Engineer: The target is a bacterial glyoxalase/fosfomycin resistance/dioxygenase domain-containing protein: MKLHHTAICVDEIQSAVDWYKNLLAFDVEYQDETWALLSFENTRVALVLPSQHPPHLAFEHEGASTFGEMRTHRDGKESIYVRDPFGNAIELLKPTDERERG

The starting antibody Fv, numbered sequentially along each chain, is: VH: EVQLVQSGAEVKKPGSSVKVSCKASGYTFTDYAMSWVRQAPGQGLEWMGEILLFYGLSYYAQKFQGRVTITADESTSTAYMELSSLRSEDTAVYYCARVGELSVNLAYWGQGTLVTVSS VL: NFMLTQPHSVSESPGKTVTISCTRSSGSIRVFSVQWYQQRPGSAPTTVIYRGDKRPSGVPDRFSGSIDSSSNSASLTISGLKTEDEADYYCQSFDKILMSHVFGGGTKLTVL

Folding the sequences together gives this model.
Amino acid sequence: MKLHHTAICVDEIQSAVDWYKNLLAFDVEYQDETWALLSFENTRVALVLPSQHPPHLAFEHEGASTFGEMRTHRDGKESIYVRDPFGNAIELLKPTDERERG
Amino acid sequence: EVQLVQSGAEVKKPGSSVKVSCKASGYTFTDYAMSWVRQAPGQGLEWMGEILLFYGLSYYAQKFQGRVTITADESTSTAYMELSSLRSEDTAVYYCARVGELSVNLAYWGQGTLVTVSS
Amino acid sequence: NFMLTQPHSVSESPGKTVTISCTRSSGSIRVFSVQWYQQRPGSAPTTVIYRGDKRPSGVPDRFSGSIDSSSNSASLTISGLKTEDEADYYCQSFDKILMSHVFGGGTKLTVL
């Protein structure tokens, strides 16, 4: 099972991406005005506006669709959110085909 | 054009519940969070909670935790706020408000629903 | 969690300038910058400033917002006051720990 990303809240997406570029090395896998996905060697970090996107952990899960109705994100990925007993948001993603990653 | 149209005024007895509706139009309903804010007569704005519709996750102010439930029906583009165990101090105008695209501001507001709690 | 404190009322003459303050009780005012709302009697609030100093389309440039880190406060400044500016004004910010919005107590602006 793969941890796909962690998501943290920021106030403004582009200025947050710029700030992290001065500190860290990564590729910007996706970005719009409400969230961004930063790709690192072993995982990803999502930067989110909290009024539209909760802070969360995301896992690739073969059985994601068994937890309820899947949602399609603006980037085409399908996932569902659940809450752990402590109130944390957990995203379950459909696994990506490993051959598509190269 | 973004529009939020709320259900009509209600008169309720103490100890009962009220469920206020907010029908949205003019945008993709699930793309934006919906907040609920109330205002008692002559008083300020008080945030009650918010639903992140795309995620199906709700957040509530601590004051209302356990008494407020915020839900939505995507098929009708309608958000709901239900407040239980009503007291006279719950008399207020209740607003739904949609978040803005680029900030945590409440950019679009419904017309308000007066809920009066009296014995 | 934190509180936002505003003066209860302010007044000033038409054509003059007024400033309404919003002071944050704990944590930095810079974290999730302040929004300002105008509310006329019998109406829902409308945004006049977001993200500290930005104006929505249709809001006159005589409305401006600022942040003062040293006093941990935000300010709404209205220049060239008009009688139509008479309203209640609320500041608002966001608590990312509680995932909640926080409003100030509101300021009644009277234009005499």

Analyst: All structures and binding changes here are computed predictions, not measurements.

Engineer: What does heavy-chain leucine 57 to aspartate do?

Analyst: It gives a poorer predicted binder, so the starting design stays. Leu57, in CDR-H2, only grazes target Pro54, Arg83 and Ala89. With aspartate there is no reliable pose to inspect. A carboxylate may be unwelcome beside the nonpolar proline and alanine, even with an arginine nearby.

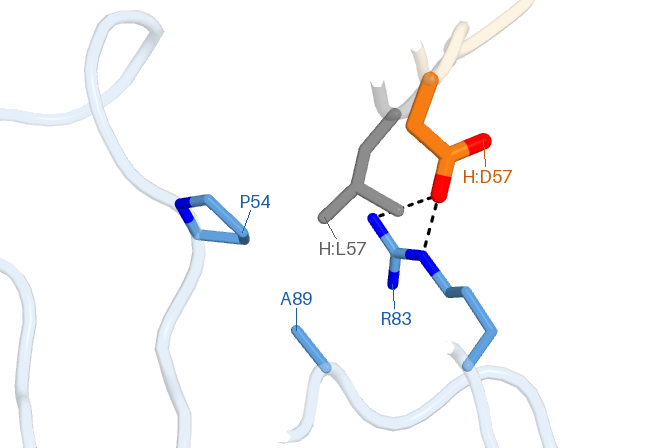
Heavy-chain leucine 57 to aspartate, with the old side chain gray, the new one orange, and target Pro54, Arg83 and Ala89 blue. These views use one predicted model apiece and draw its polar contacts as dashes; the description keeps to bonds found in a majority of the models.

Engineer: What about heavy-chain tyrosine 55 to methionine with heavy-chain tyrosine 59 to lysine?

Analyst: The pair scores far below the starting design and is dropped. In CDR-H2, Tyr55 hydrogen-bonds to target His53 and rests against His53, Pro54 and Tyr81, while heavy-chain Tyr59 brushes target Pro54 and Arg83. The variant cannot be placed with confidence. Methionine lacks tyrosine's ring and hydroxyl, a plausible cost, but either replacement could be responsible.

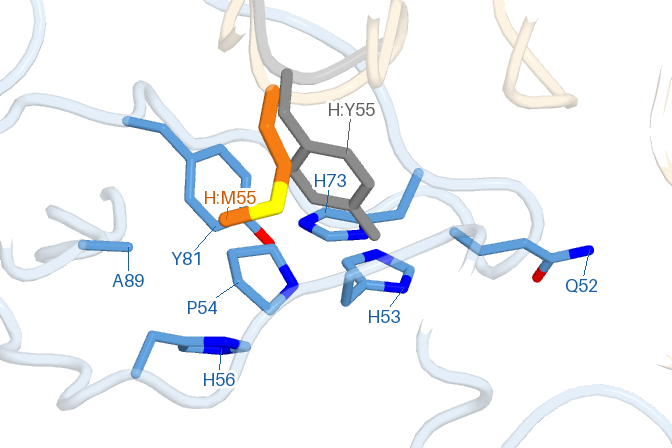
Heavy-chain tyrosine 55 to methionine, among target residues including His53, Pro54, His73 and Tyr81.

Engineer: And heavy-chain glutamate 101 to aspartate with light-chain phenylalanine 94 to serine?

Analyst: Predicted affinity is much lower, and neither is kept. Glu101 in CDR-H3 makes a backbone hydrogen bond with target Gln52, and Phe94 in CDR-L3 lies against target Pro50. No dependable pose emerges afterward. Both side chains shrink, and serine probably covers proline poorly, but the effects cannot be separated.

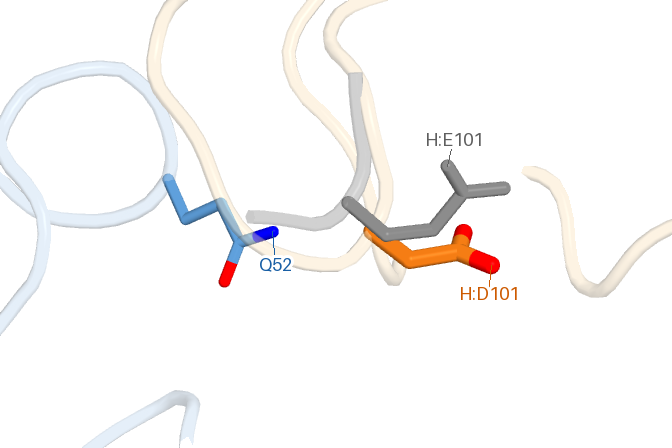
Heavy-chain glutamate 101 to aspartate, beside target Gln52.

Engineer: How does light-chain arginine 30 to aspartate fare?

Analyst: It scores about level with the starting design, which stays. This CDR-L1 arginine just reaches target Asp11, and aspartate has no lasting contact. Elsewhere, light-chain Ser33 gains a hydrogen bond to target Asp11 and light-chain Arg51 meets target Glu12, without net benefit. Position 30 seems too peripheral for its charge to matter much.

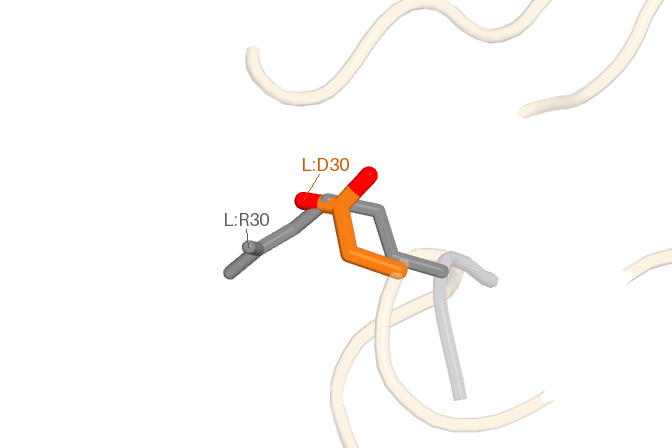
Light-chain arginine 30 to aspartate, with no target residue near enough to draw.

Engineer: What happens with light-chain phenylalanine 32 to methionine?

Analyst: This is a better predicted binder and becomes the best design so far. Phe32 in CDR-L1 hardly meets target Asp11, whereas methionine settles against both Asp11 and Pro50. A flexible chain may fit where a rigid ring cannot. Heavy-chain Leu52 also gains contact with target His53. The light-chain Ser33 and Arg51 contacts from the previous step appear too, but since they brought no gain there, methionine's own packing is the likelier explanation.

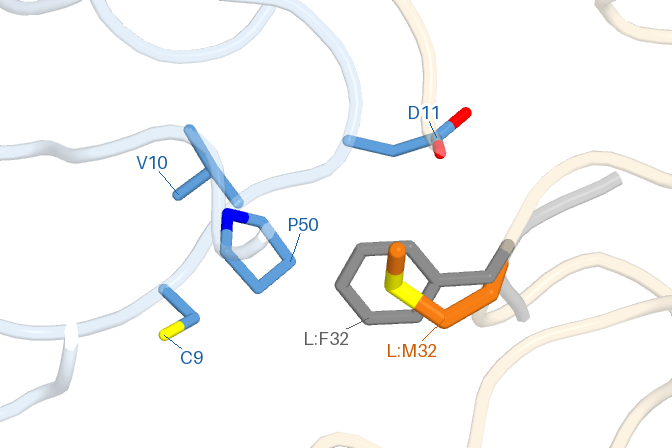
Light-chain phenylalanine 32 to methionine, with target Cys9, Val10, Asp11 and Pro50.

Engineer: With that carried forward, what about heavy-chain valine 104 to glycine?

Analyst: It is predicted to be harmless, though no help, so valine remains. Val104 in CDR-H3 leans on target Ser51, which glycine scarcely reaches. That contact alone apparently contributes little.

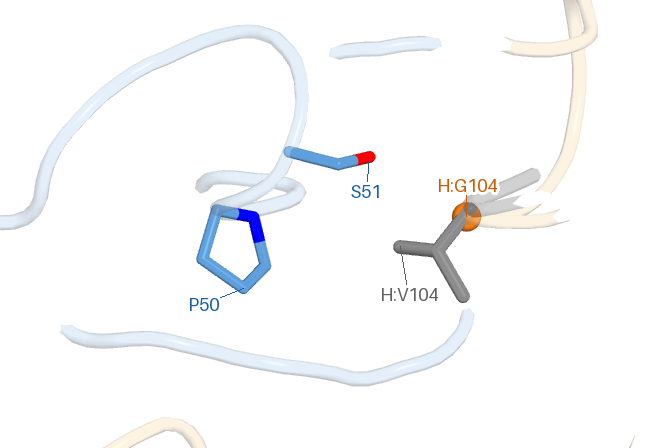
Heavy-chain valine 104 to glycine, near target Pro50 and Ser51.

Engineer: And light-chain methionine 99 to phenylalanine?

Analyst: Predicted affinity is about the same, and methionine stays. Either side chain at this CDR-L3 position covers target Pro50, Pro54 and Pro55, although with phenylalanine, heavy-chain Leu52 loses touch with target His53. These prolines seem to accept flexible and aromatic nonpolar partners alike.

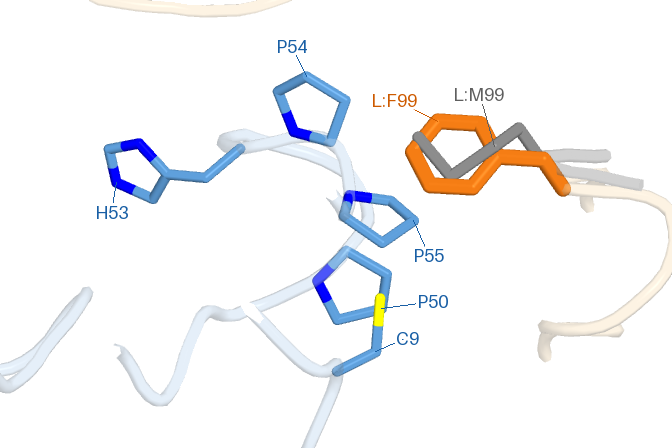
Light-chain methionine 99 to phenylalanine, with target residues including Pro50, Pro54 and Pro55.

Engineer: What comes of heavy-chain valine 99 to tyrosine?

Analyst: It roughly ties with the best design so far and is not adopted. Both residues sit against target Ser51 from CDR-H3, and heavy-chain Leu52 again loses its contact with target His53. There appears to be room for the ring, but it finds no new partner.

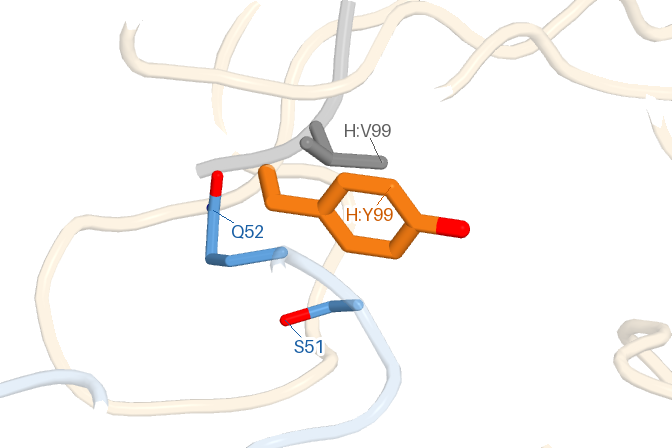
Heavy-chain valine 99 to tyrosine, beside target Ser51 and Gln52.

Engineer: The next step combines heavy-chain leucine 53 to isoleucine with heavy-chain glutamate 101 to lysine. How does it score?

Analyst: Far above the best design so far, so both are carried forward. In CDR-H2, Leu53 has a backbone hydrogen bond with target Arg71, which isoleucine only skims. Heavy-chain Lys101 keeps the backbone bond with target Gln52, adds one with Ser51 and lies against Thr34. Heavy-chain Tyr55 and Leu57 also gain packing, against target His73 and Tyr81 respectively. Lysine's long chain may fit better, or removing an acid near target Glu33 may help, but neither replacement appears alone, so the credit belongs to the pair.

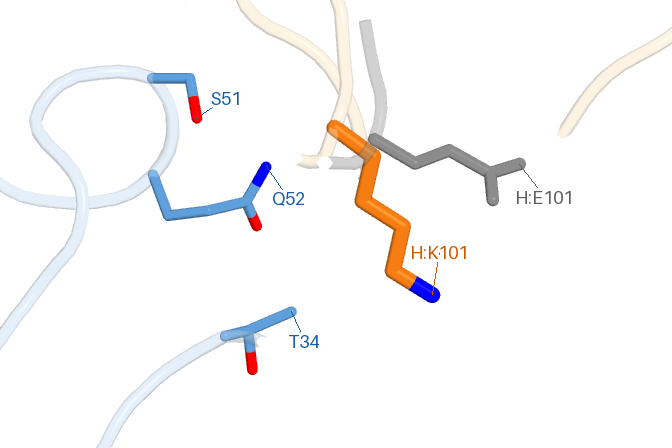
Heavy-chain glutamate 101 to lysine, with target Thr34, Ser51 and Gln52.

Engineer: What does heavy-chain phenylalanine 54 to aspartate do?

Analyst: It leaves predicted affinity essentially unchanged, and phenylalanine stays. Both make a backbone hydrogen bond from CDR-H2 to target Arg71. The ring presses against that arginine, while aspartate forms salt bridges with target Arg71 and Arg74. The attraction may only repay the lost packing and the cost of stripping water from the charges.

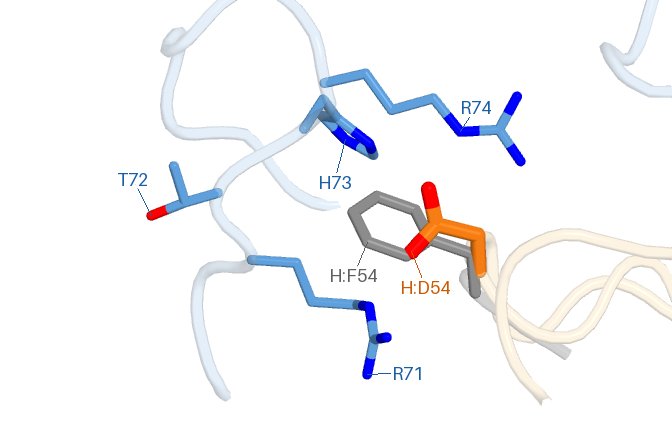
Heavy-chain phenylalanine 54 to aspartate, alongside target Arg71, Thr72, His73 and Arg74.

Engineer: And heavy-chain valine 104 to leucine?

Analyst: That is predicted to be helpful, and it joins the best design so far. Valine contacts target Ser51, while leucine extends to Pro50 as well. This fits the neutral glycine result: valine may be too short to contribute much, so removing it costs little while lengthening it adds useful nonpolar contact.

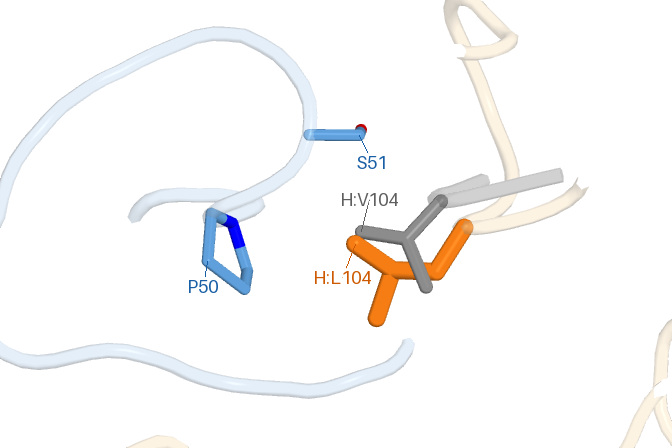
Heavy-chain valine 104 to leucine, near target Pro50 and Ser51.

Engineer: What about heavy-chain tyrosine 55 to glutamate with heavy-chain leucine 104 to valine?

Analyst: The result is a poorer predicted binder, and both are discarded. Heavy-chain Glu55 still hydrogen-bonds to target His53 and touches Pro54 and Tyr81, but no longer packs against His53 or His73. Heavy-chain Val104 gives up target Pro50. Among other shifts, light-chain Arg51 loses a salt bridge with target Asp11, while heavy-chain Ile53 gains a backbone bond with target Arg71. Undoing the previous step could explain the decline by itself, so glutamate's share is uncertain.

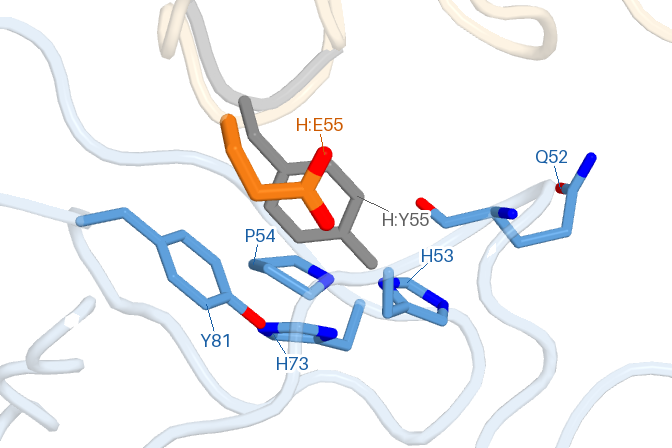
Heavy-chain tyrosine 55 to glutamate, with target Gln52, His53, Pro54, His73 and Tyr81.

Engineer: How does light-chain phenylalanine 94 to methionine compare?

Analyst: It is predicted to be harmless, and without a gain it is not kept. Methionine covers target Pro50 as the ring does. Light-chain Lys96 gains a hydrogen bond to the backbone of target Cys9, while heavy-chain Leu104 slips off target Pro50. Nonpolar bulk seems sufficient at this position, aromatic or not.

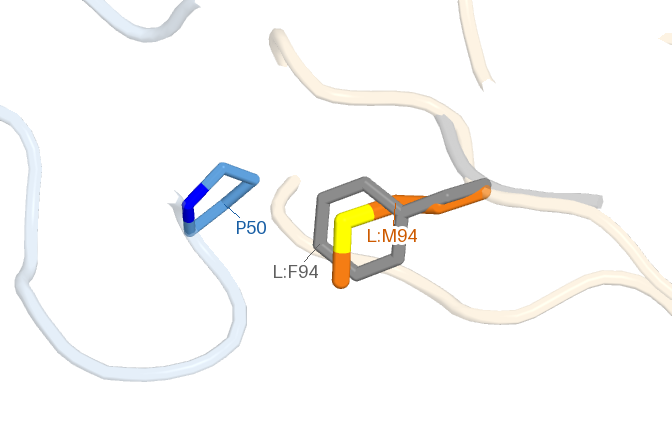
Light-chain phenylalanine 94 to methionine, beside target Pro50.

Engineer: And heavy-chain tyrosine 59 to leucine?

Analyst: Predicted affinity is lower, so tyrosine stays. Tyr59 now lies against target Arg83, which leucine hardly reaches. Heavy-chain Phe54, Tyr55 and Val99 also lose contact with target His73, Pro54 and Ser51 respectively, though the light chain gains contacts with target Asp11 and Glu12. A flat ring suits arginine's planar end and may help seat the whole loop.

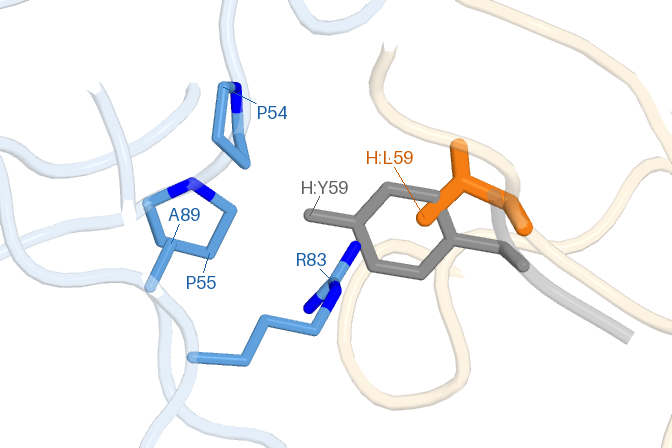
Heavy-chain tyrosine 59 to leucine, with target Pro54, Pro55, Arg83 and Ala89.

Engineer: What follows from heavy-chain threonine 30 to aspartate with heavy-chain lysine 101 to tyrosine?

Analyst: The pair scores about even with the best design so far and is left out. In CDR-H1, aspartate turns threonine's faint contact with target Arg71 into a salt bridge. Heavy-chain Tyr101 keeps lysine's packing against target Thr34 and Gln52 and its backbone bond with Ser51, and adds a hydrogen bond to target Arg74. Extra polar contacts again bring no net gain. Position 101 may not need a positive charge, although the replacements could be offsetting each other.

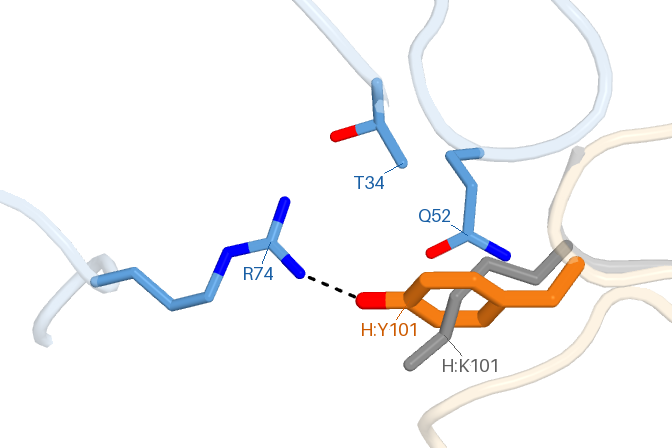
Heavy-chain lysine 101 to tyrosine, with target Thr34, Gln52 and Arg74.

Engineer: What about heavy-chain serine 58 to arginine?

Analyst: It is predicted to be harmful, and serine remains. Both make the same backbone hydrogen bond from CDR-H2 to target Arg83, so the contacts do not explain the loss. Repulsion between the arginines is one possibility.

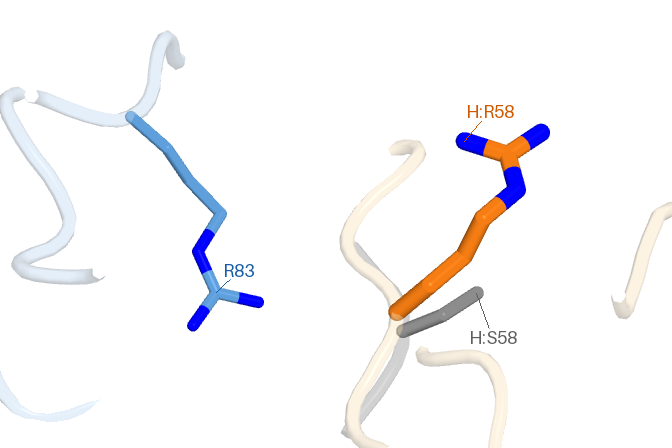
Heavy-chain serine 58 to arginine, beside target Arg83.

Engineer: And heavy-chain valine 99 to histidine?

Analyst: It scores below the best design so far and is dropped. Histidine touches target Ser51 as valine does, but heavy-chain Lys101 loses its packing against target Gln52, while light-chain Ser33 gains a hydrogen bond to target Asp11. Tyrosine is tolerated here in an earlier design, so size alone is a doubtful explanation. Histidine's polarity or a disturbance of nearby Lys101 may matter.

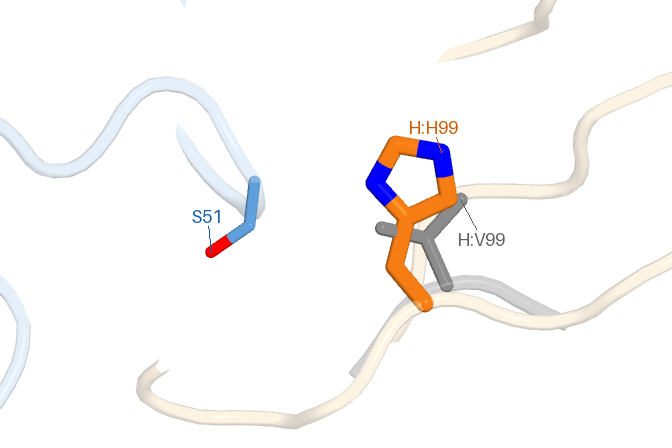
Heavy-chain valine 99 to histidine, near target Ser51.

Engineer: Which design is best overall?

Analyst: The one carrying light-chain phenylalanine 32 to methionine, plus heavy-chain leucine 53 to isoleucine, glutamate 101 to lysine and valine 104 to leucine. Its predicted affinity is far higher than the starting design's, and its interface is modelled with confidence.

Its sequence is: VH: EVQLVQSGAEVKKPGSSVKVSCKASGYTFTDYAMSWVRQAPGQGLEWMGEILIFYGLSYYAQKFQGRVTITADESTSTAYMELSSLRSEDTAVYYCARVGKLSLNLAYWGQGTLVTVSS VL: NFMLTQPHSVSESPGKTVTISCTRSSGSIRVMSVQWYQQRPGSAPTTVIYRGDKRPSGVPDRFSGSIDSSSNSASLTISGLKTEDEADYYCQSFDKILMSHVFGGGTKLTVL

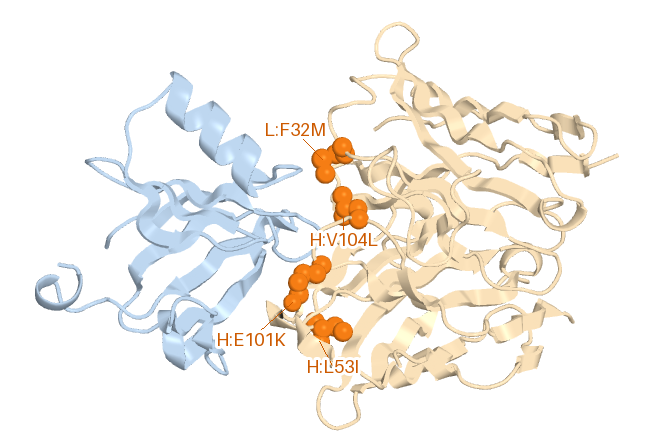
The whole final complex, with the target pale blue, the binder pale orange and the side chains that differ from the start as orange spheres.

Engineer: What does this target want from a binder?

Analyst: The predictions favor nonpolar cover over the target loop from Pro50 to Pro55. That means leucine's reach at heavy-chain 104, and phenylalanine or methionine at light-chain 94 and 99. Nearby, target Asp11 is held by light-chain Met32, Ser33 and Arg51, with flexible methionine preferred to phenylalanine at 32. Heavy-chain 101 appears suited to a long side chain that reaches target Thr34, such as lysine, whose gain is seen only together with heavy-chain Ile53.

In CDR-H2, they favor keeping Tyr55 against target His53, Pro54, His73 and Tyr81, though that evidence comes from paired replacements. Heavy-chain Leu57 supplies nonpolar contact with target Pro54 and Tyr81, while small heavy-chain Ser58 and aromatic Tyr59 suit target Arg83.

They disfavor heavy-chain aspartate at 57, arginine at 58, leucine at 59 and histidine at 99. The largest predicted losses come from heavy-chain Met55 with Lys59, and from heavy-chain Asp101 with light-chain Ser94. Heavy-chain framework Glu74 already pairs with target Arg71, and further salt bridges there show no net benefit, whereas every predicted gain comes with added packing.